Researcher: The target is a bacterial PadR family transcriptional regulator: MHGEGGRHGWRGGRGLQRGQIARLIEPCLLILLRDRTAHGYDLIGALGRFGLDPELLDSGLVYRALREMEMAGWVTSDWQVGGAGPPRRVYSLAPAGEAALRAWREELSRTHDFLHRLLDDGIEK

The starting nanobody, numbered sequentially along its chain, is: QVQLVESGGGLVQAGDSLRLSCAASGRTSGILTLGWFRQAPGKERERVASIETKEDVKDYADSVKGRFTISRDNAKRTLYLQMNTLKPEDTAVYYCAAKVSGSGFYWGQGTQVTVSS

This is the structural model for those sequences.
């Protein structure tokens, strides 16, 4: 069963918001990793920059996205040792991840343009 | 719903070449990456090669670099894996996979590749 709430009707879209947040985690992570390499923990903290609902954003969802992106070849990871604490996994953007981010930006731009027209045309009429 | 069907597996000798094909059908417009994975008995499935679909940026596992080549034909909606200089350790079920934006992977049913020494 879904992790979405059972109240679909008039409160509707909670499952959709959750699904939309899960989908948007990928471009958010790609943007963050384009700027610098990072530990998973730091990436989770940095996602607040995008205004995502923290109650729908948990570490499991983020680490699953990172694993799938690594499987896709978009990111790489390595262990960082020699610091003051335990070894930590460091994530880096790979060339295929840069290309995937550009593809995501095109998809998001098309969606933004469609919604913009819908609001403008509907409001004018 | 992306459907993926692999073909071209078989039994070959060490040193031989083999070419795998994967036909993609259904809603393919959201696919950001196509890839080949393999799973040997008792082992976890591992990525072999992948290709990002907009700019054709390719990536290979270290164990196959220089021997395997991923490619695709957009007109035929087909992904290929050319496997040269095959070794017994390349023996596995090979899976075609598609990564869709914001989602997980779609998988084919797999094709067996067996390399005898």
């Amino acid at each position: 069963m879904h992790g979405e709430g059972g109240r679909h009707g008039w409160r509707g879209g909670r499952g959709l918001q959750r699904g939309q947040i899960a989908r948007l985690i990928e471009p958010c992570l790609l943007i963050l990793l384009r700027d610098r390499t990072a530990h998973g923990y730091d990436l989770i903290g940095a996602l607040g920059r995008f205004g995502l609902d923290p109650e729908l954003l948990d570490s499991g969802l983020v680490y699953r996205a990172l694993r799938e992106m690594e499987m896709a070849g978009w990111v790489t990871s390595d262990w960082q040792v020699g610091g003051a604490g335990p070894p930590r996994r460091v994530y880096s953007l790979a060339p295929a991840g840069e290309a995937a981010l550009r593809a995501w930006r095109e998809e998001l731009s098309r969606t933004h343009d469609f919604l913009h027209r819908l609001l403008d045309d509907g409001i004018e009429k | 719903q992306v459907q993926l069907v692999e073909s071209g597996g078989g039994l070959v000798q060490a040193g031989d070449s083999l070419r795998l094909s994967c036909a993609a059908s259904g809603r393919t417009s959201g696919i950001l990456t196509l890839g080949w994975f393999r799973q040997a008995p008792g082992k976890e499935r591992e990525r072999v090669a992948s290709i990002e679909t907009k700019e054709d940026v390719k990536d290979y596992a270290d164990s196959v670099k220089g021997r395997f080549t991923i490619s695709r034909d957009n007109a035929k909606r087909t992904l290929y894996l050319q496997m040269n200089t095959l070794k017994p350790e390349d023996t596995a079920v090979y899976y075609c996979a598609a990564k869709v934006s914001g989602s997980g992977f779609y998988w084919g049913q797999g094709t067996q590749v067996t390399v005898s020494s």

Modeller: Every structure and every effect of a mutation here is inferred by computation, not measured.

Researcher: How does K54Y/F105H affect recognition? The binder's K54, in CDR2, forms a salt bridge with target E106, and F105, in CDR3, rests on target E68, M71 and A72.

Modeller: Predicted recognition suffers greatly, and no reliable complex emerges. Losing a charge pair and making a hydrophobic contact more polar could both contribute.

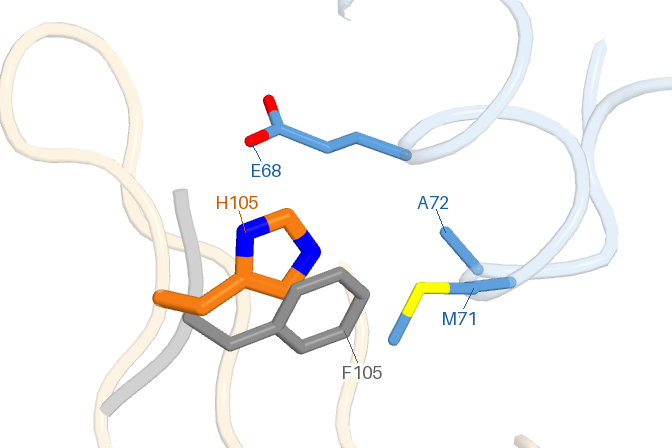
F105H, laid onto the template's pose beside target E68, M71 and A72, with the old side chain gray, the new one orange and target residues blue. Each close-up shows one of several predicted models, with close polar atoms joined by dashes; a bond that most other predictions lack is treated as absent in the text.

Researcher: Is E55W/F105V favourable? Besides F105, it replaces CDR2's E55, which lies against target A99 and pairs with R102.

Modeller: No, it is predicted to be highly unfavourable, with no dependable pose. Tryptophan cannot form that salt bridge, and valine may be too short to reach target M71.

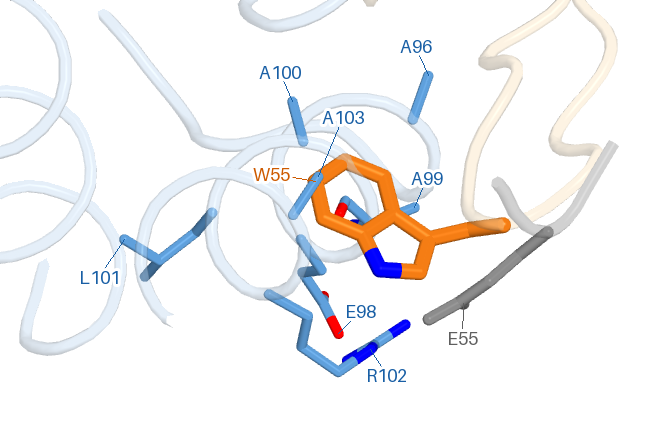
E55W, laid onto the template's pose near target A99 and R102.

Researcher: Rate V57W/G104W/F105N: helps, hurts or neutral? V57 in CDR2 contacts target P95 and A96, G104 in CDR3 grazes E68, and F105 covers the M71 patch.

Modeller: It hurts predicted binding badly, leaving the placement uncertain. Two tryptophans may crowd the interface, and asparagine probably suits a methionine neighbour poorly.

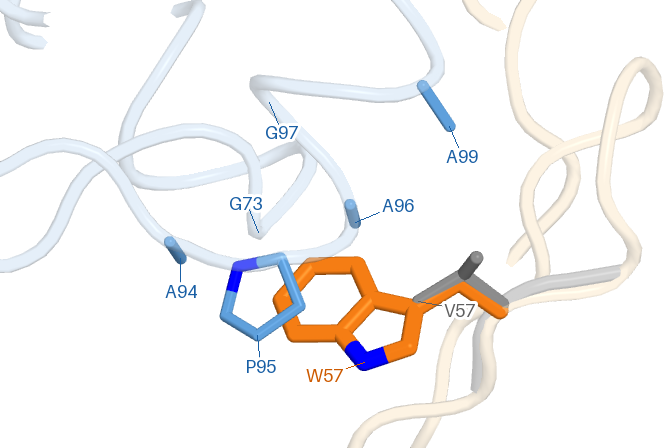
V57W, laid onto the template's pose near target P95 and A96.

Researcher: What affinity change is expected for L32V/S103E/F105L? L32 in CDR1 meets target W74 and W104, S103 in CDR3 brushes E26 and E68, and F105 sits as before.

Modeller: A large predicted decrease, again without a trustworthy pose. The new glutamate may be repelled by those two target glutamates, though its effect is not isolated.

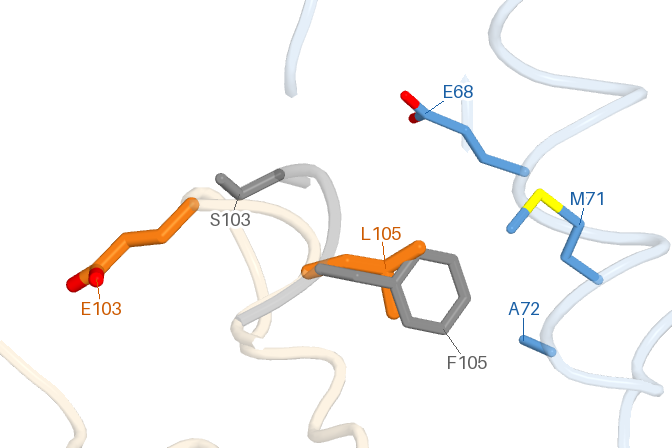
F105L and S103E, laid onto the template's pose, with target E68, M71 and A72.

Researcher: Is E55Q/G102M tolerated without loss of affinity? E55 pairs with target R102, and the backbone of G102, in CDR3, hydrogen-bonds to target E26.

Modeller: No, predicted affinity falls, so the starting design remains the template. Q55 makes only a hydrogen bond to R102. M102 reaches target R23 and W104 but loses the E26 bond, and binder T33 leaves A72. The added packing apparently cannot cover those losses.

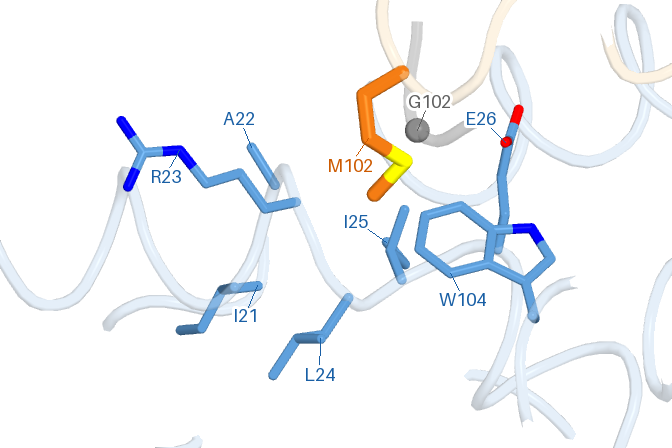
G102M near target R23, E26 and W104.

Researcher: What does E52M/V100L/S101L do to recognition? E52 in CDR2 lies against target A99. In CDR3, V100 has no lasting contact, while S101 touches target W104 and hydrogen-bonds to E107.

Modeller: Predicted recognition improves, and this becomes the template. M52 covers target A96 and A99, L101 spans A103, W104 and E107, and L100 only skims E26 and W74. Binder L32 gains A100 and A103, although T33 loses A72 and K54 loses A103. Nonpolar side chains probably suit this alanine-rich helical face, but no single mutation can take the credit.

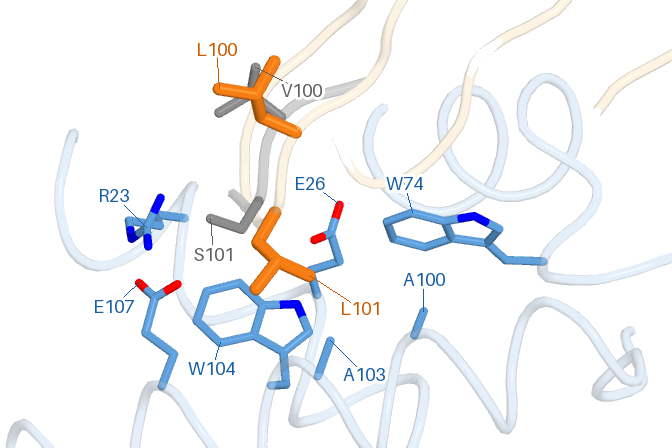
S101L and V100L near target W74, A103, W104 and E107.

Researcher: Is E55D/F105Y a favourable change? E55 touches target A99 and R102, and F105 touches E68, M71 and A72.

Modeller: No, it is predicted to be unfavourable. D55 keeps the salt bridge but misses A99. Y105 hydrogen-bonds to the backbone of M71 and A72, while framework R47 loses its own bond to M71 and V57 leaves P95 and A96. The hydroxyl may simply displace an existing partner as CDR2 loses packing.

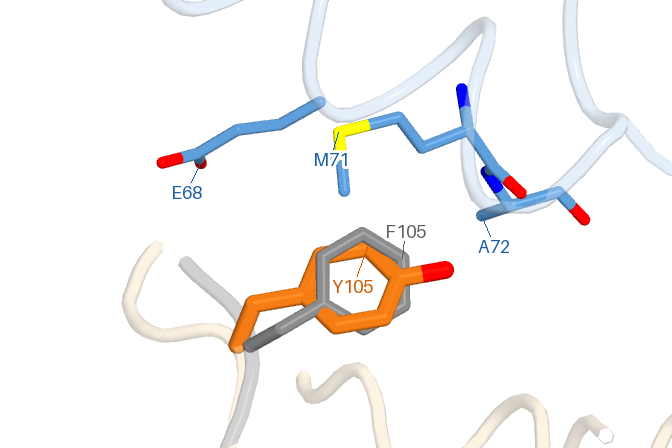
F105Y beside target E68, M71 and A72.

Researcher: How would you rate M52I/E55V/G104Y? M52 covers target A96 and A99, E55 pairs with R102, and G104 scarcely reaches E68.

Modeller: It hurts greatly in the prediction. Y104 gains packing on target R64 and E68, but I52 keeps only A96, V55 has no salt bridge, and V57 loses both partners. Loosening CDR2 probably outweighs the gains in CDR3.

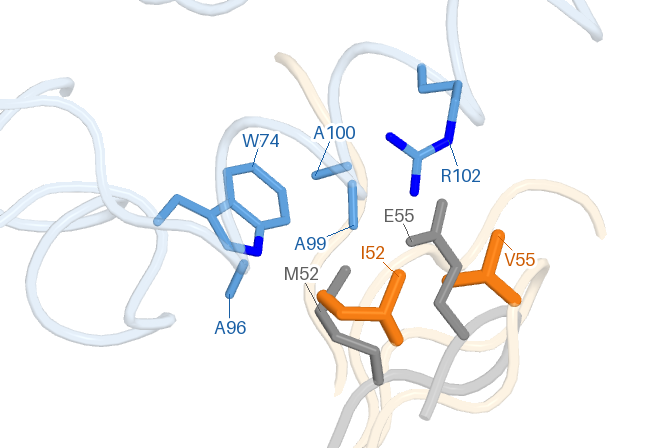
M52I and E55V near target A96, A99 and R102.

Researcher: What is the expected affinity change for E55S/K99L/S103I? E55 pairs with target R102. CDR3's K99 pairs with E26 and lies on A72 and W74, and S103 grazes E26.

Modeller: A steep predicted decrease, with no convincing pose. Removing two salt bridges at once may be too costly.

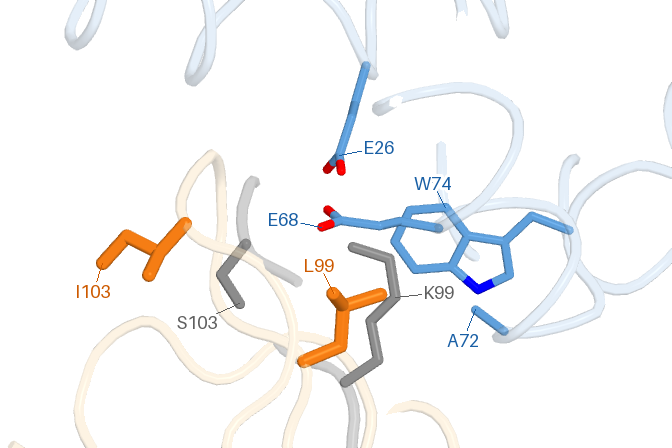
K99L and S103I near target E26, E68, A72 and W74.

Researcher: Is L101E/S103N tolerated? L101 spans target A103, W104 and E107, while S103 is only marginally near E26.

Modeller: Yes, with predicted affinity about unchanged, so the template stays. E101 still touches W104 and pairs with target R23, but sits near the like-charged E107. N103 makes only glancing contacts. Binder K99 gains a salt bridge to E68, while L32, V57 and W107 each lose a contact. The gains and losses seem to cancel.

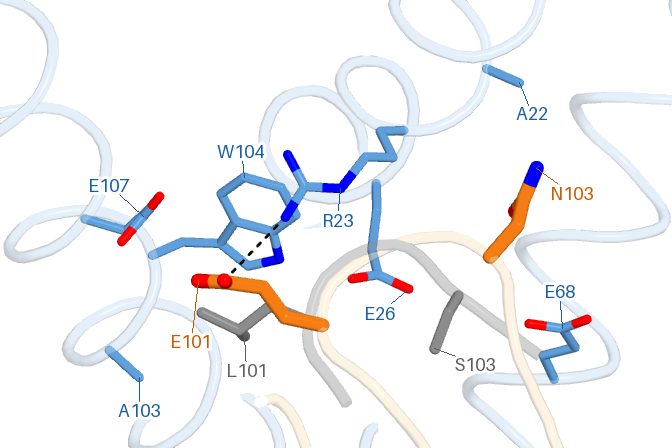
L101E and S103N near target R23, E68, W104 and E107.

Researcher: How does L32V/V57Y/K99V affect recognition? L32 contacts target W74, A100 and A103, V57 contacts P95 and A96, and K99 reaches E26, A72 and W74.

Modeller: Predicted recognition looks essentially the same. V32 loses A100, Y57 keeps both partners, and V99 retains A72 and W74 without the salt bridge. That charge pair therefore seems dispensable here, and L32V is not always damaging.

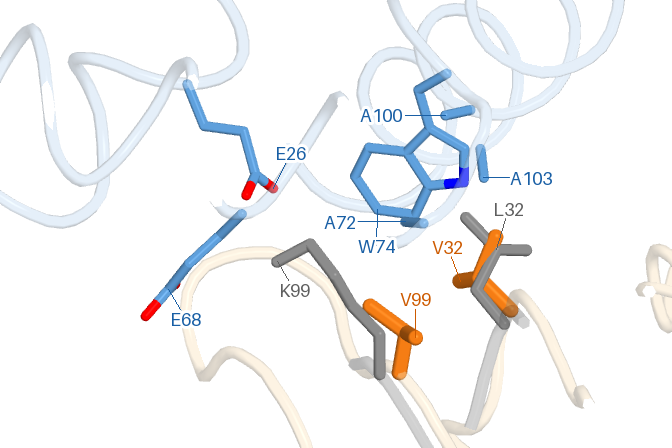
L32V and K99V near target E26, A72, W74, A100 and A103.

Researcher: Is S50A/L101Y favourable? S50 in CDR2 brushes target A72, and L101 lies across A103, W104 and E107.

Modeller: It is predicted to be neutral. A50 remains peripheral, while Y101 keeps all three partners and bonds to the A103 backbone. Binder R47 and K99 gain contacts, but W107 leaves target M71. Position 101 appears to have room for a ring, without clear benefit.

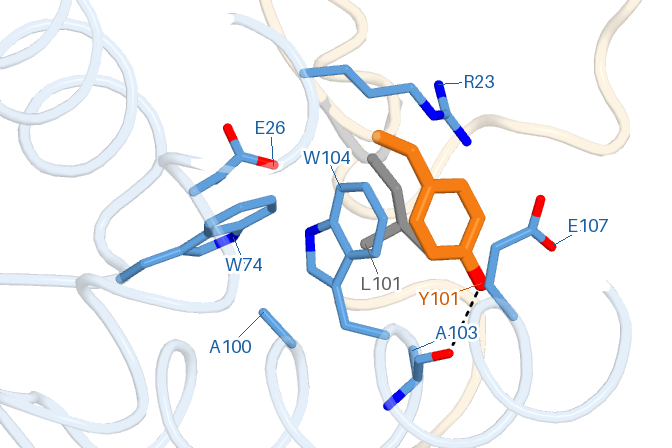
L101Y near target A103, W104 and E107.

Researcher: Does S50F/L101M/G102D help, hurt or neither? S50 skims target A72, L101 covers the W104 patch, and G102 bonds to E26.

Modeller: Neither, as modelled. F50 reaches target G73 and A96, and M101 preserves leucine's packing. D102 touches W104 but loses the E26 bond. New contacts, including a salt bridge from K99 to target E68, may compensate.

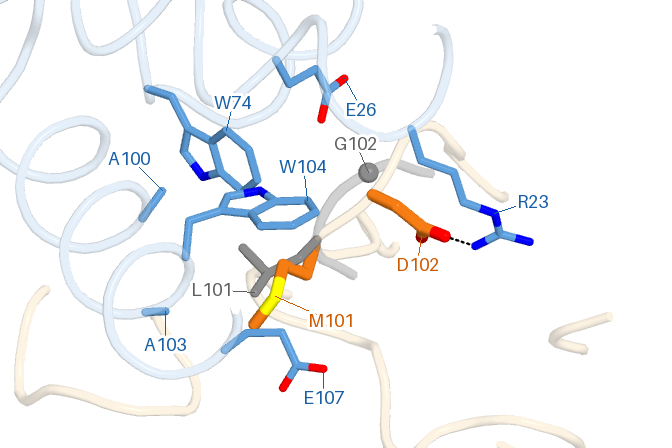
L101M and G102D near target E26, A103, W104 and E107.

Researcher: What affinity change is expected from L32Y/M52L/F105M? L32 meets target W74, A100 and A103, M52 meets A96 and A99, and F105 meets E68, M71 and A72.

Modeller: A predicted decrease. Y32 loses A100, L52 loses A99, and M105 keeps only A72. Binder R47 also loses its bond to M71, and E55 and V57 each shed a contact. Thinner packing across all three loops is the likely cause.

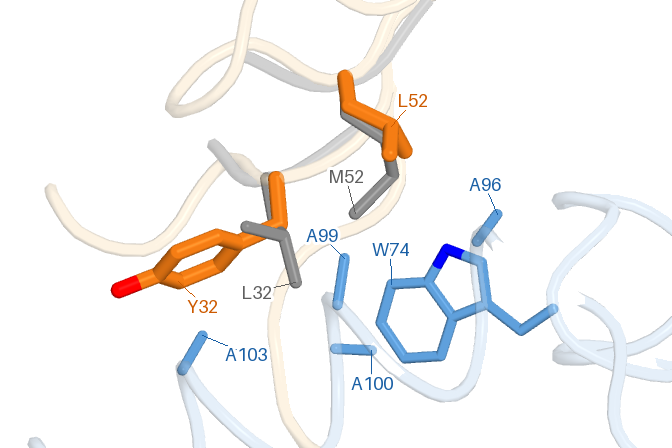
L32Y and M52L near target W74, A96, A99, A100 and A103.

Researcher: Is E55R/K99L/L101I tolerated? E55 and K99 pair with target R102 and E26 respectively, and L101 rests on the W104 patch.

Modeller: No, much of the predicted affinity is lost, and the pose is unreliable. Arginine at 55 would face another arginine. Since K99V was tolerated in another combination, that charge reversal is a plausible suspect, though leucine at 99 or isoleucine at 101 may also fit poorly.

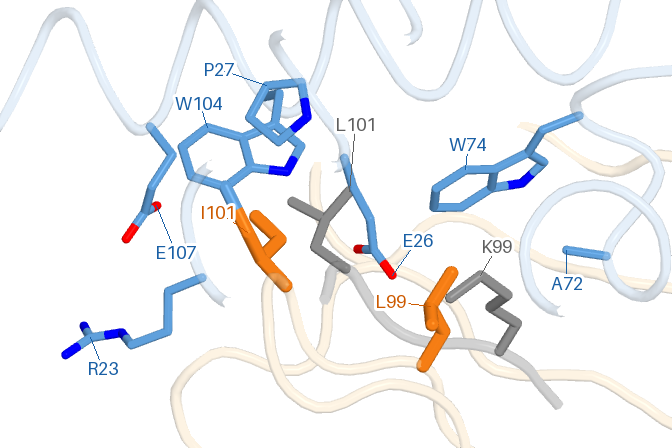
L101I and K99L near target E26, W74, W104 and E107.

Researcher: What does V57A/G102A/F105M do to recognition? V57 contacts target P95 and A96, G102 bonds to E26, and F105 covers E68, M71 and A72.

Modeller: Predicted recognition is much the same. A57 loses steady contact, but A102 keeps the E26 bond and adds target R23 and W104. M105 holds both M71 and A72 this time, and binder K99 gains E68 and M69. Position 105 evidently need not be aromatic.

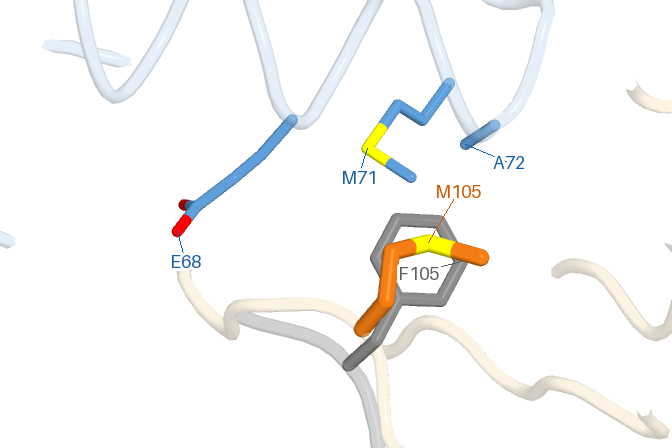
F105M beside target E68, M71 and A72.

Researcher: Is K99R/G102P favourable? K99 contacts target E26, A72 and W74, and G102's backbone also bonds to E26.

Modeller: No, the prediction is unfavourable. R99 keeps lysine's contacts, but P102 touches only W104, and binder L101 leaves target E107. Proline has no backbone NH to donate and restricts the loop. Since G102D also lost the E26 bond without a net penalty, loop shape may matter as well.

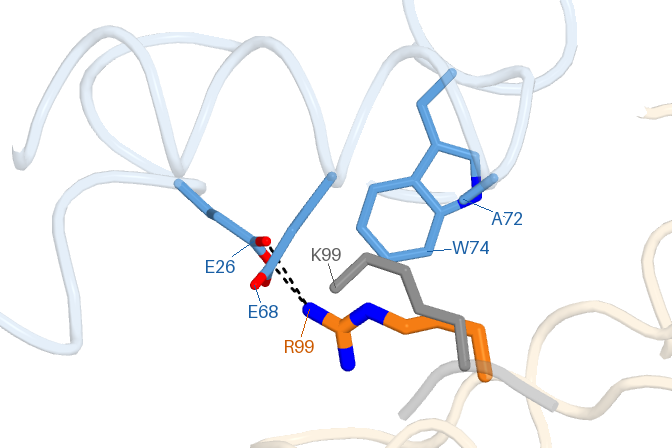
K99R near target E26, A72 and W74.

Researcher: How do you rate V57I/F105L? V57 rests on target P95 and A96, and F105 on E68, M71 and A72.

Modeller: It helps predicted binding and becomes the template. I57 contacts A96, L105 contacts E68 and M71, and binder K99 gains target M69. Both mutated positions lose a partner, so the contacts do not readily explain the gain. F105L also appeared in a much poorer candidate, which suggests that the accompanying mutations or the earlier template mattered there.

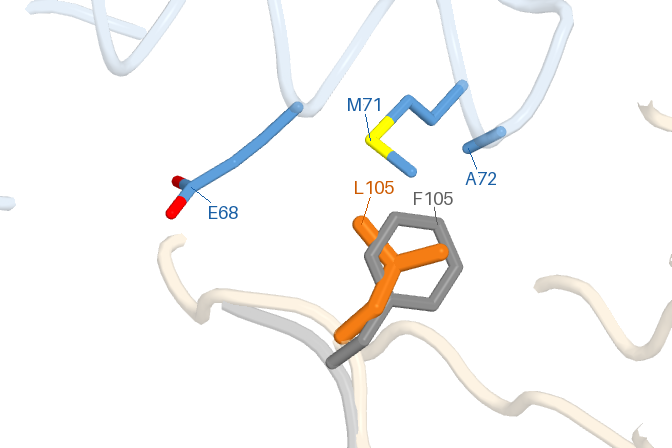
F105L beside target E68, M71 and A72.

Researcher: Which design is best overall, and what does this target want?

Modeller: The best carries E52M/V57I/V100L/S101L/F105L and is predicted to bind far better than the start, with a confidently modelled interface: QVQLVESGGGLVQAGDSLRLSCAASGRTSGILTLGWFRQAPGKERERVASIMTKEDIKDYADSVKGRFTISRDNAKRTLYLQMNTLKPEDTAVYYCAAKLLGSGLYWGQGTQVTVSS

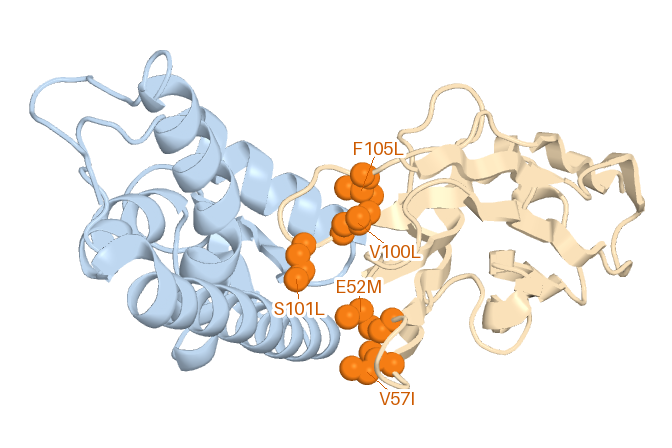
The final complex, with the target pale blue, the binder pale orange and the side chains changed from the start as orange spheres.

The predictions favour nonpolar coverage of two mainly helical target patches. On the one running from A96 to E107, they favour leucine at binder position 32, methionine at 52, isoleucine at 57 and leucine at 101, though 57 and 101 accept varied side chains. Around target M71, they favour leucine at 105, alongside framework F37 and W107.

The best design also keeps its polar contacts: binder T33 to target W74, R47 to the M71 backbone, E55 to R102, and K99 and the G102 backbone to E26. Glutamate looks safest at 55, since every candidate replacing it fared worse, although none changed it alone. Position 99 can apparently spare its charge, and glycine or alanine preserves the backbone bond at 102.

The predictions discourage proline or methionine at 102, bulky rings at 104, polar replacements at 105 and glutamate at 103, facing the target's own glutamates. Each appeared only alongside other mutations, so these remain inferences.